# A nanobody against the ribonuclease VapC

An exposed leucine, set on a helix between a basic patch and a loop, marks the middle of this site on the ribonuclease VapC from Pseudomonadota. Every structure and binding outcome described here is computed, not measured.

Target sequence: MVSGYLLDTNMLIAAIKGRSPVREKLETVDASQLLVSPIVLGELLTGVEKSQRRSSNRKRLLDVLTGLRMVDLQPEVAVLYGQVRAALESAGTPIGANDLWIAAHALSLEAVVVTDNEREFCRVSGLNVENWLV

Starting nanobody: EVQLAESGGGLVEPGGSLRLSCAASGRPVSEDDNGWGRQAPGKQRELVATIWRGGAALYVDSVKGRFTISRDNAKNTVYLQMNSLKPEDTAVYYCNAKSFEPGKPLILSWGQGTQVTVSS

The predicted pose of the binder on its target:
Amino acid sequence: MVSGYLLDTNMLIAAIKGRSPVREKLETVDASQLLVSPIVLGELLTGVEKSQRRSSNRKRLLDVLTGLRMVDLQPEVAVLYGQVRAALESAGTPIGANDLWIAAHALSLEAVVVTDNEREFCRVSGLNVENWLV
Amino acid sequence: EVQLAESGGGLVEPGGSLRLSCAASGRPVSEDDNGWGRQAPGKQRELVATIWRGGAALYVDSVKGRFTISRDNAKNTVYLQMNSLKPEDTAVYYCNAKSFEPGKPLILSWGQGTQVTVSS
């Protein structure tokens, strides 16, 4: 059984903007299963700090986060990070540094990564991936 | 089921300070995420601060640097320290709790509110 859905930055941005496939999926999924990593929060806050609408986007982000469960990075995530990174580098198929942390976090939670970057995340052995933009 | 009771509101001059308390019962505050929202007359309730189980906090820009959310697990109480108060901070302030239980829906609970009025 899937313990949850770990949404990446692009999925949360799409949700904040009210895009149709993501918004409708969020309305049907049990809210207790909707998870956010601190890695994704950091990326979202980076976007807020760079925005010309900083204050309104920060408020909107806080509203969206109220409906989501923030899950901490426990030390076991680092163990999985090391294993995944070594495997991907040995295979010559590295992925982005933040995406690697997100993947390791999802593995530690036995969660599905929800992303439109299926190509990179599917390189991670044992990781379940869904794309809620299609 | 968590019960939340706010206190510490009142009338204060601009530039003054207040500390709001949110006494929780029925669940330890250490097991929930908590926050504060406010509702000014004729406006929708807006979140102003959140604090996660790990102690990290996030604020809206209008209160950042002036308000501090904190939690005392031993007293089962959430606080909002409000400094440098402005007339636009006038509102009913509500605390909340997000309760996580395996296999159950996320439960968002709100208190009854405490009035804060900032005027000369």
């Amino acid at each position: 059984m899937v313990s949850g859905y770990l949404l990446d930055t692009n999925m949360l941005i799409a949700a904040i903007k009210g895009r149709s496939p993501v918004r409708e999926k969020l309305e049907t999924v049990d809210a207790s299963q909707l998870l956010v990593s601190p890695i994704v929060l950091g990326e979202l806050l980076t976007g807020v700090e760079k925005s010309q609408r900083r204050s309104s986007n920060r408020k909107r982000l806080l509203d969206v986060l109220t409906g989501l469960r923030m899950v901490d990075l426990q030390p076991e995530v680092a163990v999985l990070y090391g294993q995944v990174r070594a495997a991907l580098e040995s295979a010559g198929t590295p992925i982005g540094a933040n995406d690697l942390w997100i993947a390791a976090h999802a593995l530690s939670l036995e969660a599905v990564v929800v992303t439109d970057n299926e190509r990179e995340f599917c390189r991670v052995s044992g990781l379940n991936v869904e794309n809620w933009l299609v | 089921e968590v019960q939340l009771a706010e206190s510490g509101g009142g009338l204060v001059e601009p530039g003054g300070s207040l500390r709001l308390s949110c006494a929780a019962s029925g669940r330890p505050v250490s097991e929930d995420d908590n926050g504060w929202g406010r509702q000014a007359p004729g406006k929708q309730r807006e979140l102003v601060a959140t604090i996660w189980r790990g102690g990290a906090a996030l604020y809206v820009d209008s209160v950042k640097g002036r308000f501090t959310i904190s939690r005392d697990n031993a007293k089962n109480t959430v606080y909002l320290q409000m400094n440098s108060l402005k007339p636009e901070d006038t509102a009913v302030y509500y605390c909340n709790a997000k309760s996580f239980e395996p296999g159950k829906p996320l439960i968002l609970s709100w208190g009854q509110g405490t009035q804060v009025t900032v005027s000369s």

That leucine is target Leu62. Numbering is sequential along each chain, with no antibody scheme, and residues belong to the nanobody unless marked as the target's. Each step mutates the best design so far, called the parent, and is compared with it.

## CDR3 and the end of the target helix

Problem 1. What does K98R+P102R, placing two arginines in CDR3, do to the starting design?

Solution. It is predicted to strengthen binding greatly and becomes the parent. Lys98 hydrogen-bonds to the backbone of target Leu65, Thr66 and Leu68, whereas Arg98 keeps only the bond and packing at Thr66. Unlike proline, Arg102 brushes the target's N-terminus, Ser32 and Gln33. Phe100 gains packing against target Ala31 and Ser32, and Leu58 against target Leu45, while Trp52 loses target Leu41. The added packing may explain the gain, but neither mutation can be credited alone.

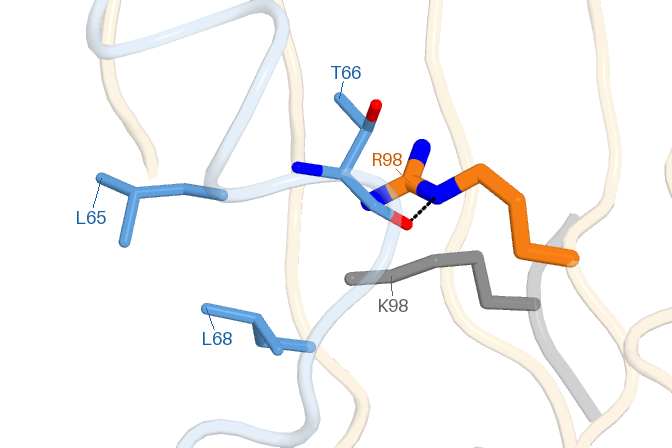
K98R, with the old side chain gray, the new one orange, and target Leu65, Thr66 and Leu68 blue. The close-ups each come from a single predicted structure, whose polar contacts are dashed; a bond that most other predictions lack is treated as absent in the text.

Problem 2. How does R53G+G103R fare, removing an arginine from CDR2 and adding one to CDR3?

Solution. Computed binding goes down. Gly53 removes a like-charge pairing with target Arg69, and Arg103 keeps glycine's backbone hydrogen bond to target Asp30. These contacts do not explain the loss.

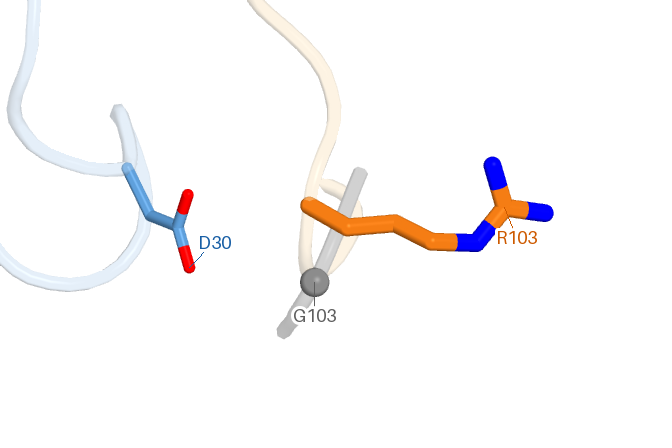
G103R beside target Asp30.

## CDR2 and CDR3 along the helix and loop

Problem 3. What follows from changing two CDR2 neighbors with L58M+Y59R?

Solution. Predicted affinity decreases sharply. Leu58 rests against target Leu45 and Leu62; methionine trades the former for target Arg58 and Leu61. Arg59 keeps the backbone bond to target Arg58 but may be repelled by its charge. CDR3 contacts also shift, with Phe100 losing target Ala31 and Gly67.

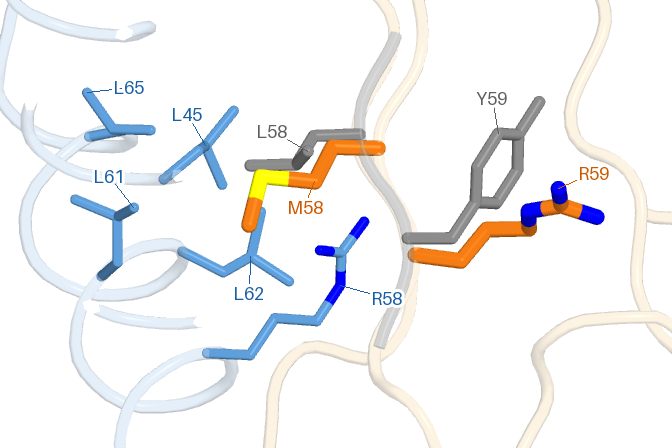
L58M+Y59R with target Leu45, Arg58, Leu61, Leu62 and Leu65.

Problem 4. What happens when L58D+R98F+F100I alters both loops?

Solution. It is predicted to weaken binding greatly, and no reliable pose emerges. Plausibly, aspartate puts charge against the target's leucines, Phe98 cannot replace arginine's hydrogen bond, and isoleucine covers less surface than the Phe100 ring.

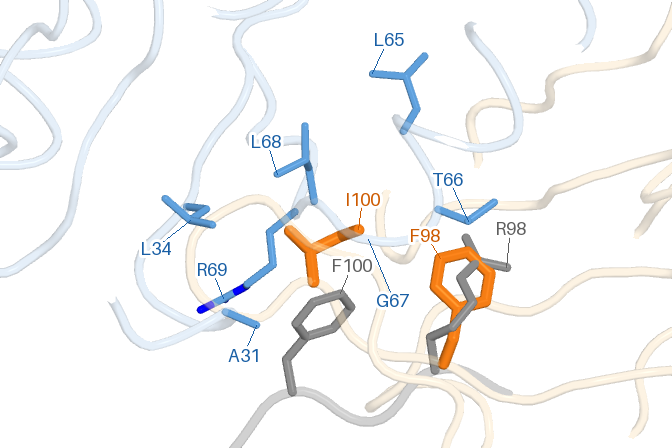
R98F+F100I laid onto the parent's pose, with target Ala31, Leu34 and Leu65 through Arg69.

Problem 5. How does D33S+R53H+F100M, with a mutation in each CDR, compare?

Solution. Computed binding falls steeply, leaving the placement uncertain. In the parent, Asp33 only grazes target Leu68, while Phe100 lies across target Ala31, Ser32 and Gly67 through Arg69. Losing that flat ring may outweigh any charge relief from His53.

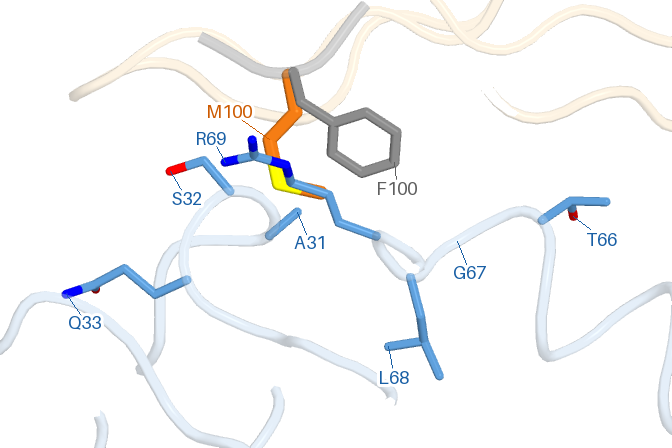
F100M laid onto the parent's pose, with target Ala31 through Gln33 and Thr66 through Arg69.

Problem 6. What comes of the hydrophobic replacements D33I+Y59V+E101F?

Solution. They are expected to reduce affinity greatly, and the model finds no settled complex. Asp33 and Glu101 make only glancing contact in the parent, and Tyr59 bonds through its backbone, so the cause is unclear. Altered loop shape is one possibility.

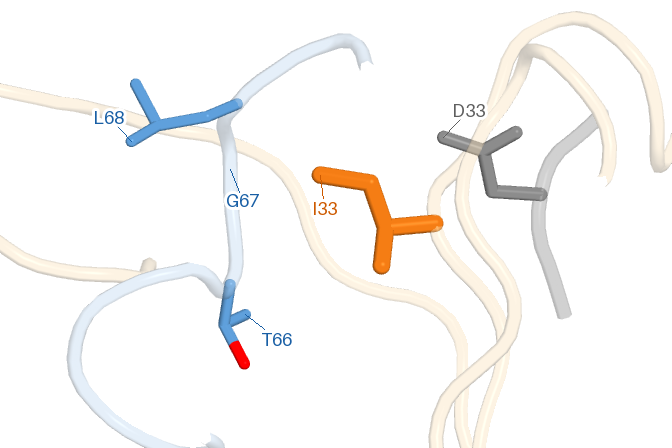
D33I near target Thr66, Gly67 and Leu68.

Problem 7. Does T50I+Y59K+L106I, in CDR2 and CDR3, help or hurt?

Solution. It is predicted to impair binding severely, with no dependable pose. The parent's Thr50 meets target Leu62, and Leu106 skims target Ala31 and Gly67. Lys59 would add positive charge near target Arg58, though either isoleucine could also contribute.

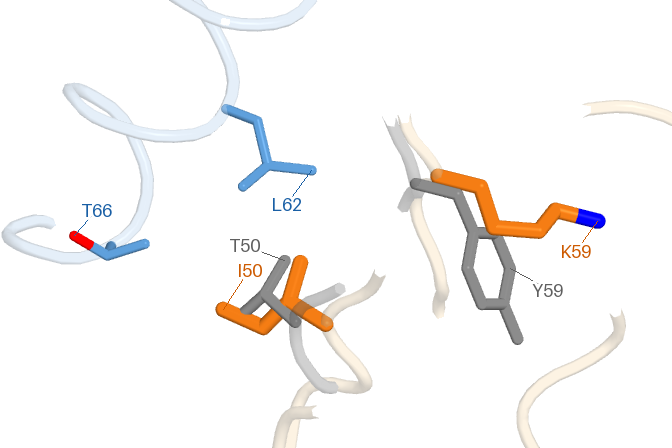
T50I+Y59K with target Leu62 and Thr66.

Problem 8. What about the same lysine in the CDR2 pair L58I+Y59K?

Solution. Predicted affinity decreases. Ile58 touches target Arg58 instead of Leu45 and Leu62, while Lys59 retains the backbone bond. Trp52 regains target Leu41, but Leu47 loses target Thr66. Isoleucine, branching closer to the backbone, may fit the hydrophobic patch less well.

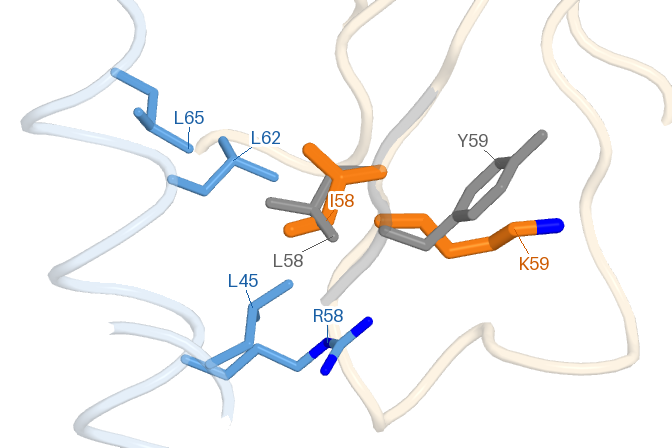
L58I+Y59K with target Leu45, Arg58, Leu62 and Leu65.

Problem 9. How does the design respond to R98M+F100I in CDR3?

Solution. Computed binding goes far down, and the nanobody cannot be placed with confidence. Methionine is long but cannot donate arginine's hydrogen bond to target Thr66, and isoleucine lacks the ring that lies along the target loop. Either loss could matter.

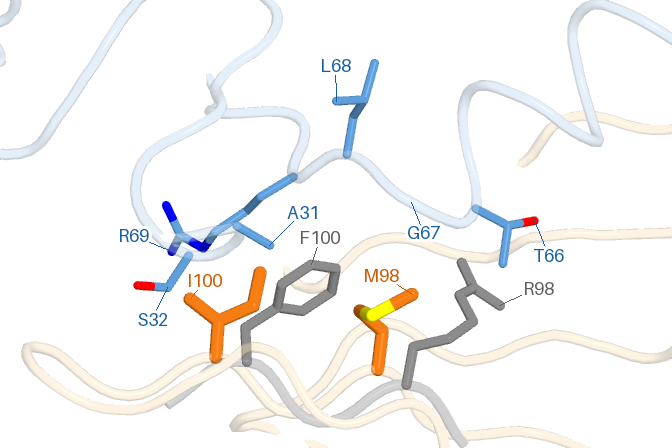
R98M+F100I with target Ala31, Ser32 and Thr66 through Arg69.

Problem 10. What is the effect of G54N+L58V within CDR2?

Solution. The pair is predicted to weaken binding substantially, without a trustworthy pose. Valine may be too short to reach target Leu45 and Leu62 as leucine does. Gly54 hardly meets target Asp72, but its flexibility may serve the CDR2 turn.

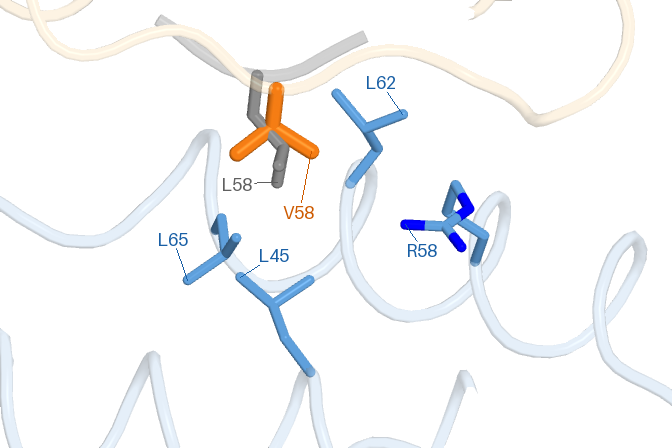
L58V with target Leu45, Arg58, Leu62 and Leu65.

Problem 11. What if R53I+R98Q swaps two arginines for neutral residues?

Solution. Predicted affinity drops a long way, and the binding geometry is unresolved. Ile53 should ease repulsion from target Arg69, but the shorter Gln98 may fail to reach the backbone of target Thr66.

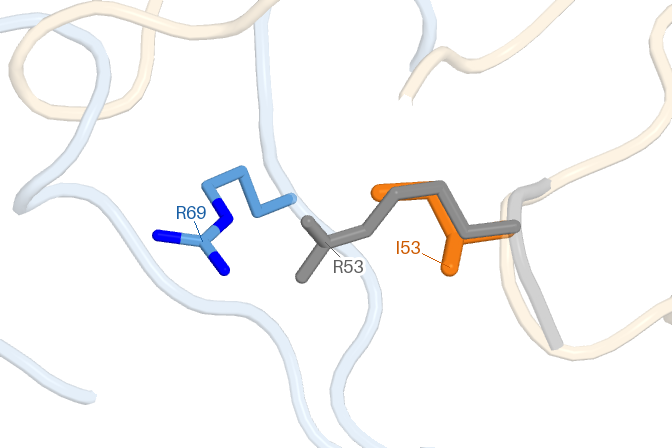
R53I laid onto the parent's pose, beside target Arg69.

## Around target Leu62, Leu65 and Thr66

Problem 12. Where does T50L+R98H, spanning CDR2 and CDR3, leave the design?

Solution. It is expected to reduce affinity. Leu50 extends threonine's contact with target Leu62 to Leu65 and Thr66. His98 lies against target Thr66 and Gly67 without arginine's hydrogen bond. Trp52 gains target Leu41, and Leu58 loses target Leu45. The extra packing apparently does not repay the losses.

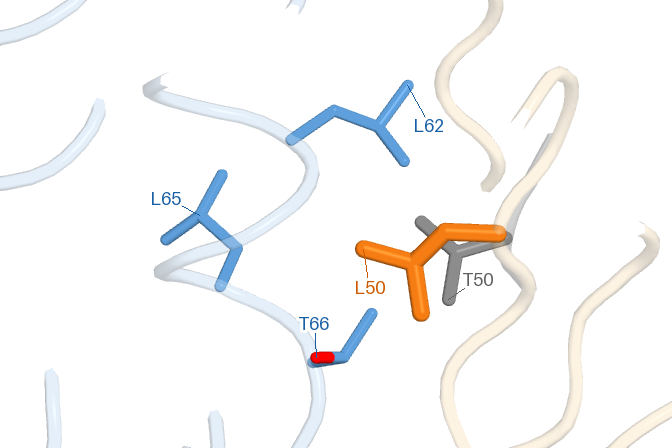
T50L with target Leu62, Leu65 and Thr66.

Problem 13. How do the ring-bearing replacements L58F+R98P+G103H fare?

Solution. Computed binding decreases heavily, and no clear pose remains. Proline cannot bond to target Thr66 as Arg98 does and may distort the base of CDR3. Phe58 may also crowd the target leucines that Leu58 contacts.

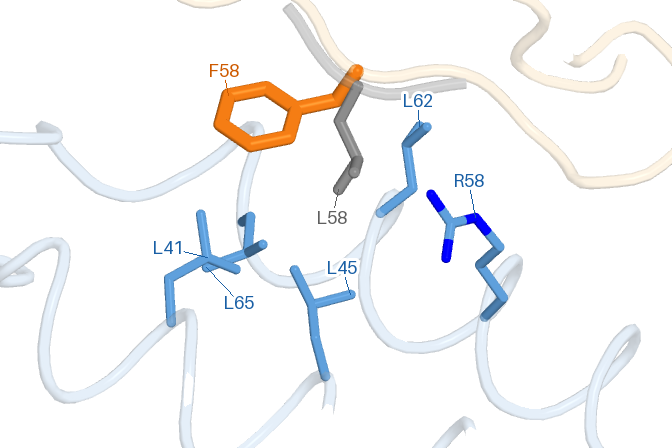
L58F laid onto the parent's pose, with target Leu41, Leu45, Arg58, Leu62 and Leu65.

Problem 14. What happens when T50W+W52M relocates the CDR2 tryptophan?

Solution. The move is predicted to impair binding greatly, with the pose in doubt. Trp52 covers target Leu65 and Met70 in the parent. Methionine offers less surface there, and tryptophan may be too bulky for threonine's place beside target Leu62.

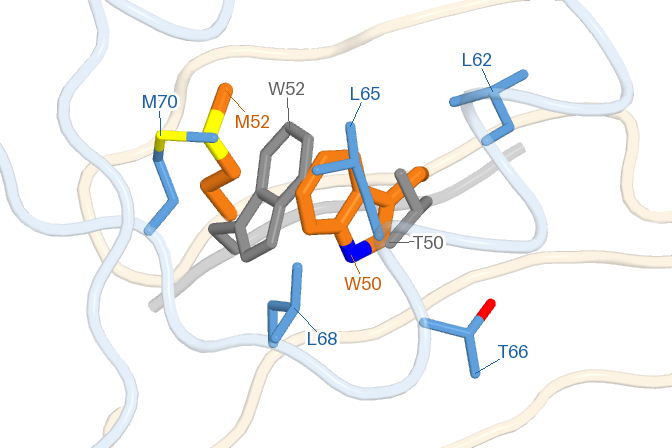
T50W+W52M with target Leu62, Leu65, Thr66, Leu68 and Met70.

## CDR3 and the interface rim

Problem 15. What does F100E+E101R+L106Y do in CDR3?

Solution. Predicted affinity falls sharply, and the complex is poorly defined. Glu101 and Leu106 make only light contact in the parent, so a likely cause is exchanging the broadly packed Phe100 for a carboxylate that is costly to bury.

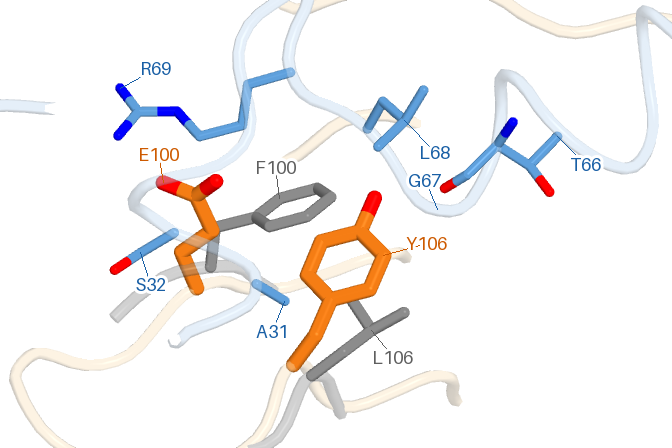
F100E+L106Y laid onto the parent's pose, with target Ala31, Ser32 and Thr66 through Arg69.

Problem 16. How does D33R+G54D+R98K, which restores the original lysine, compare?

Solution. It is expected to reduce affinity greatly and yields no convincing pose. Lys98 bonds to the target backbone in the starting design, so the other mutations deserve suspicion too. Asp54 may repel target Asp72, and Arg33 reverses a charge near target Leu68.

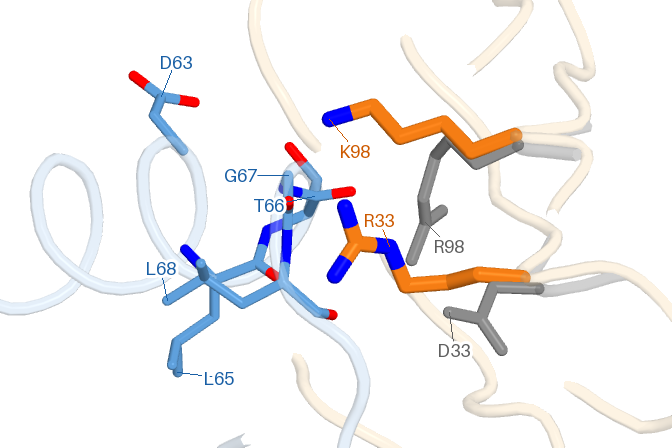
D33R+R98K laid onto the parent's pose, with target Asp63 and Leu65 through Leu68.

Problem 17. What results from N34H+A56G+S99T, again a mutation in each CDR?

Solution. Computed binding goes up, and these mutations are kept. None of the positions touches the target steadily, before or after. Trp52 regains target Leu41, while Thr50 loses target Leu62. The effect may be indirect, through loop shape, and cannot be assigned to one mutation.

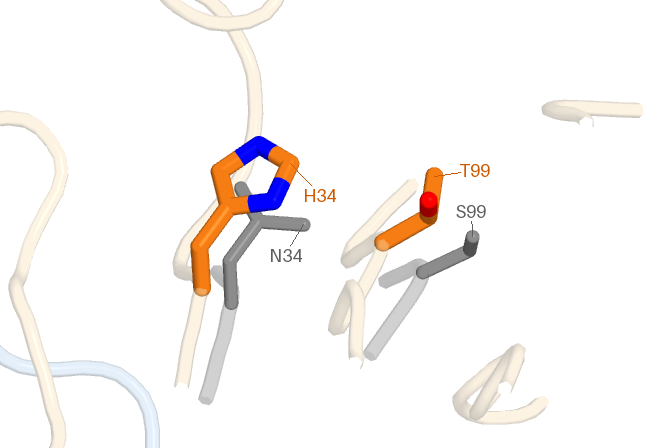
N34H+S99T, with no target residue close enough to draw.

## The whole interface

The best design carries N34H+A56G+K98R+S99T+P102R. Its predicted binding is far stronger than that of the starting nanobody, although confidence in the modelled interface is only moderate.

Final sequence: EVQLAESGGGLVEPGGSLRLSCAASGRPVSEDDHGWGRQAPGKQRELVATIWRGGGALYVDSVKGRFTISRDNAKNTVYLQMNSLKPEDTAVYYCNARTFERGKPLILSWGQGTQVTVSS

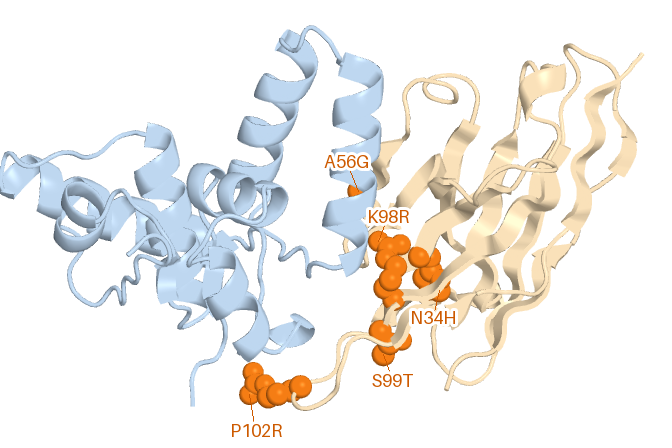
The final complex, with the target pale blue, the nanobody pale orange and side chains that differ from the start as orange spheres.

The predictions favor a hydrophobic center, with Leu47 and Leu58 on target Leu62 and Trp52 across target Leu41, Leu65 and Met70. In CDR3 they favor a long hydrogen-bond donor, Arg98, at the backbone of target Thr66, and an aromatic ring, Phe100, along the adjoining loop. Framework acids meet the basic patch, Glu46 pairing with target Lys59 and Asp61 with target Arg54 and Arg58, though no step tests them.

The predictions disfavor replacing Leu58, Arg98 or Phe100, enlarging Thr50, or putting positive charge at nanobody position 59. Since every step combines mutations, these are patterns rather than isolated effects. Overall, the models favor keeping these contact residues and exploring modest changes beside them.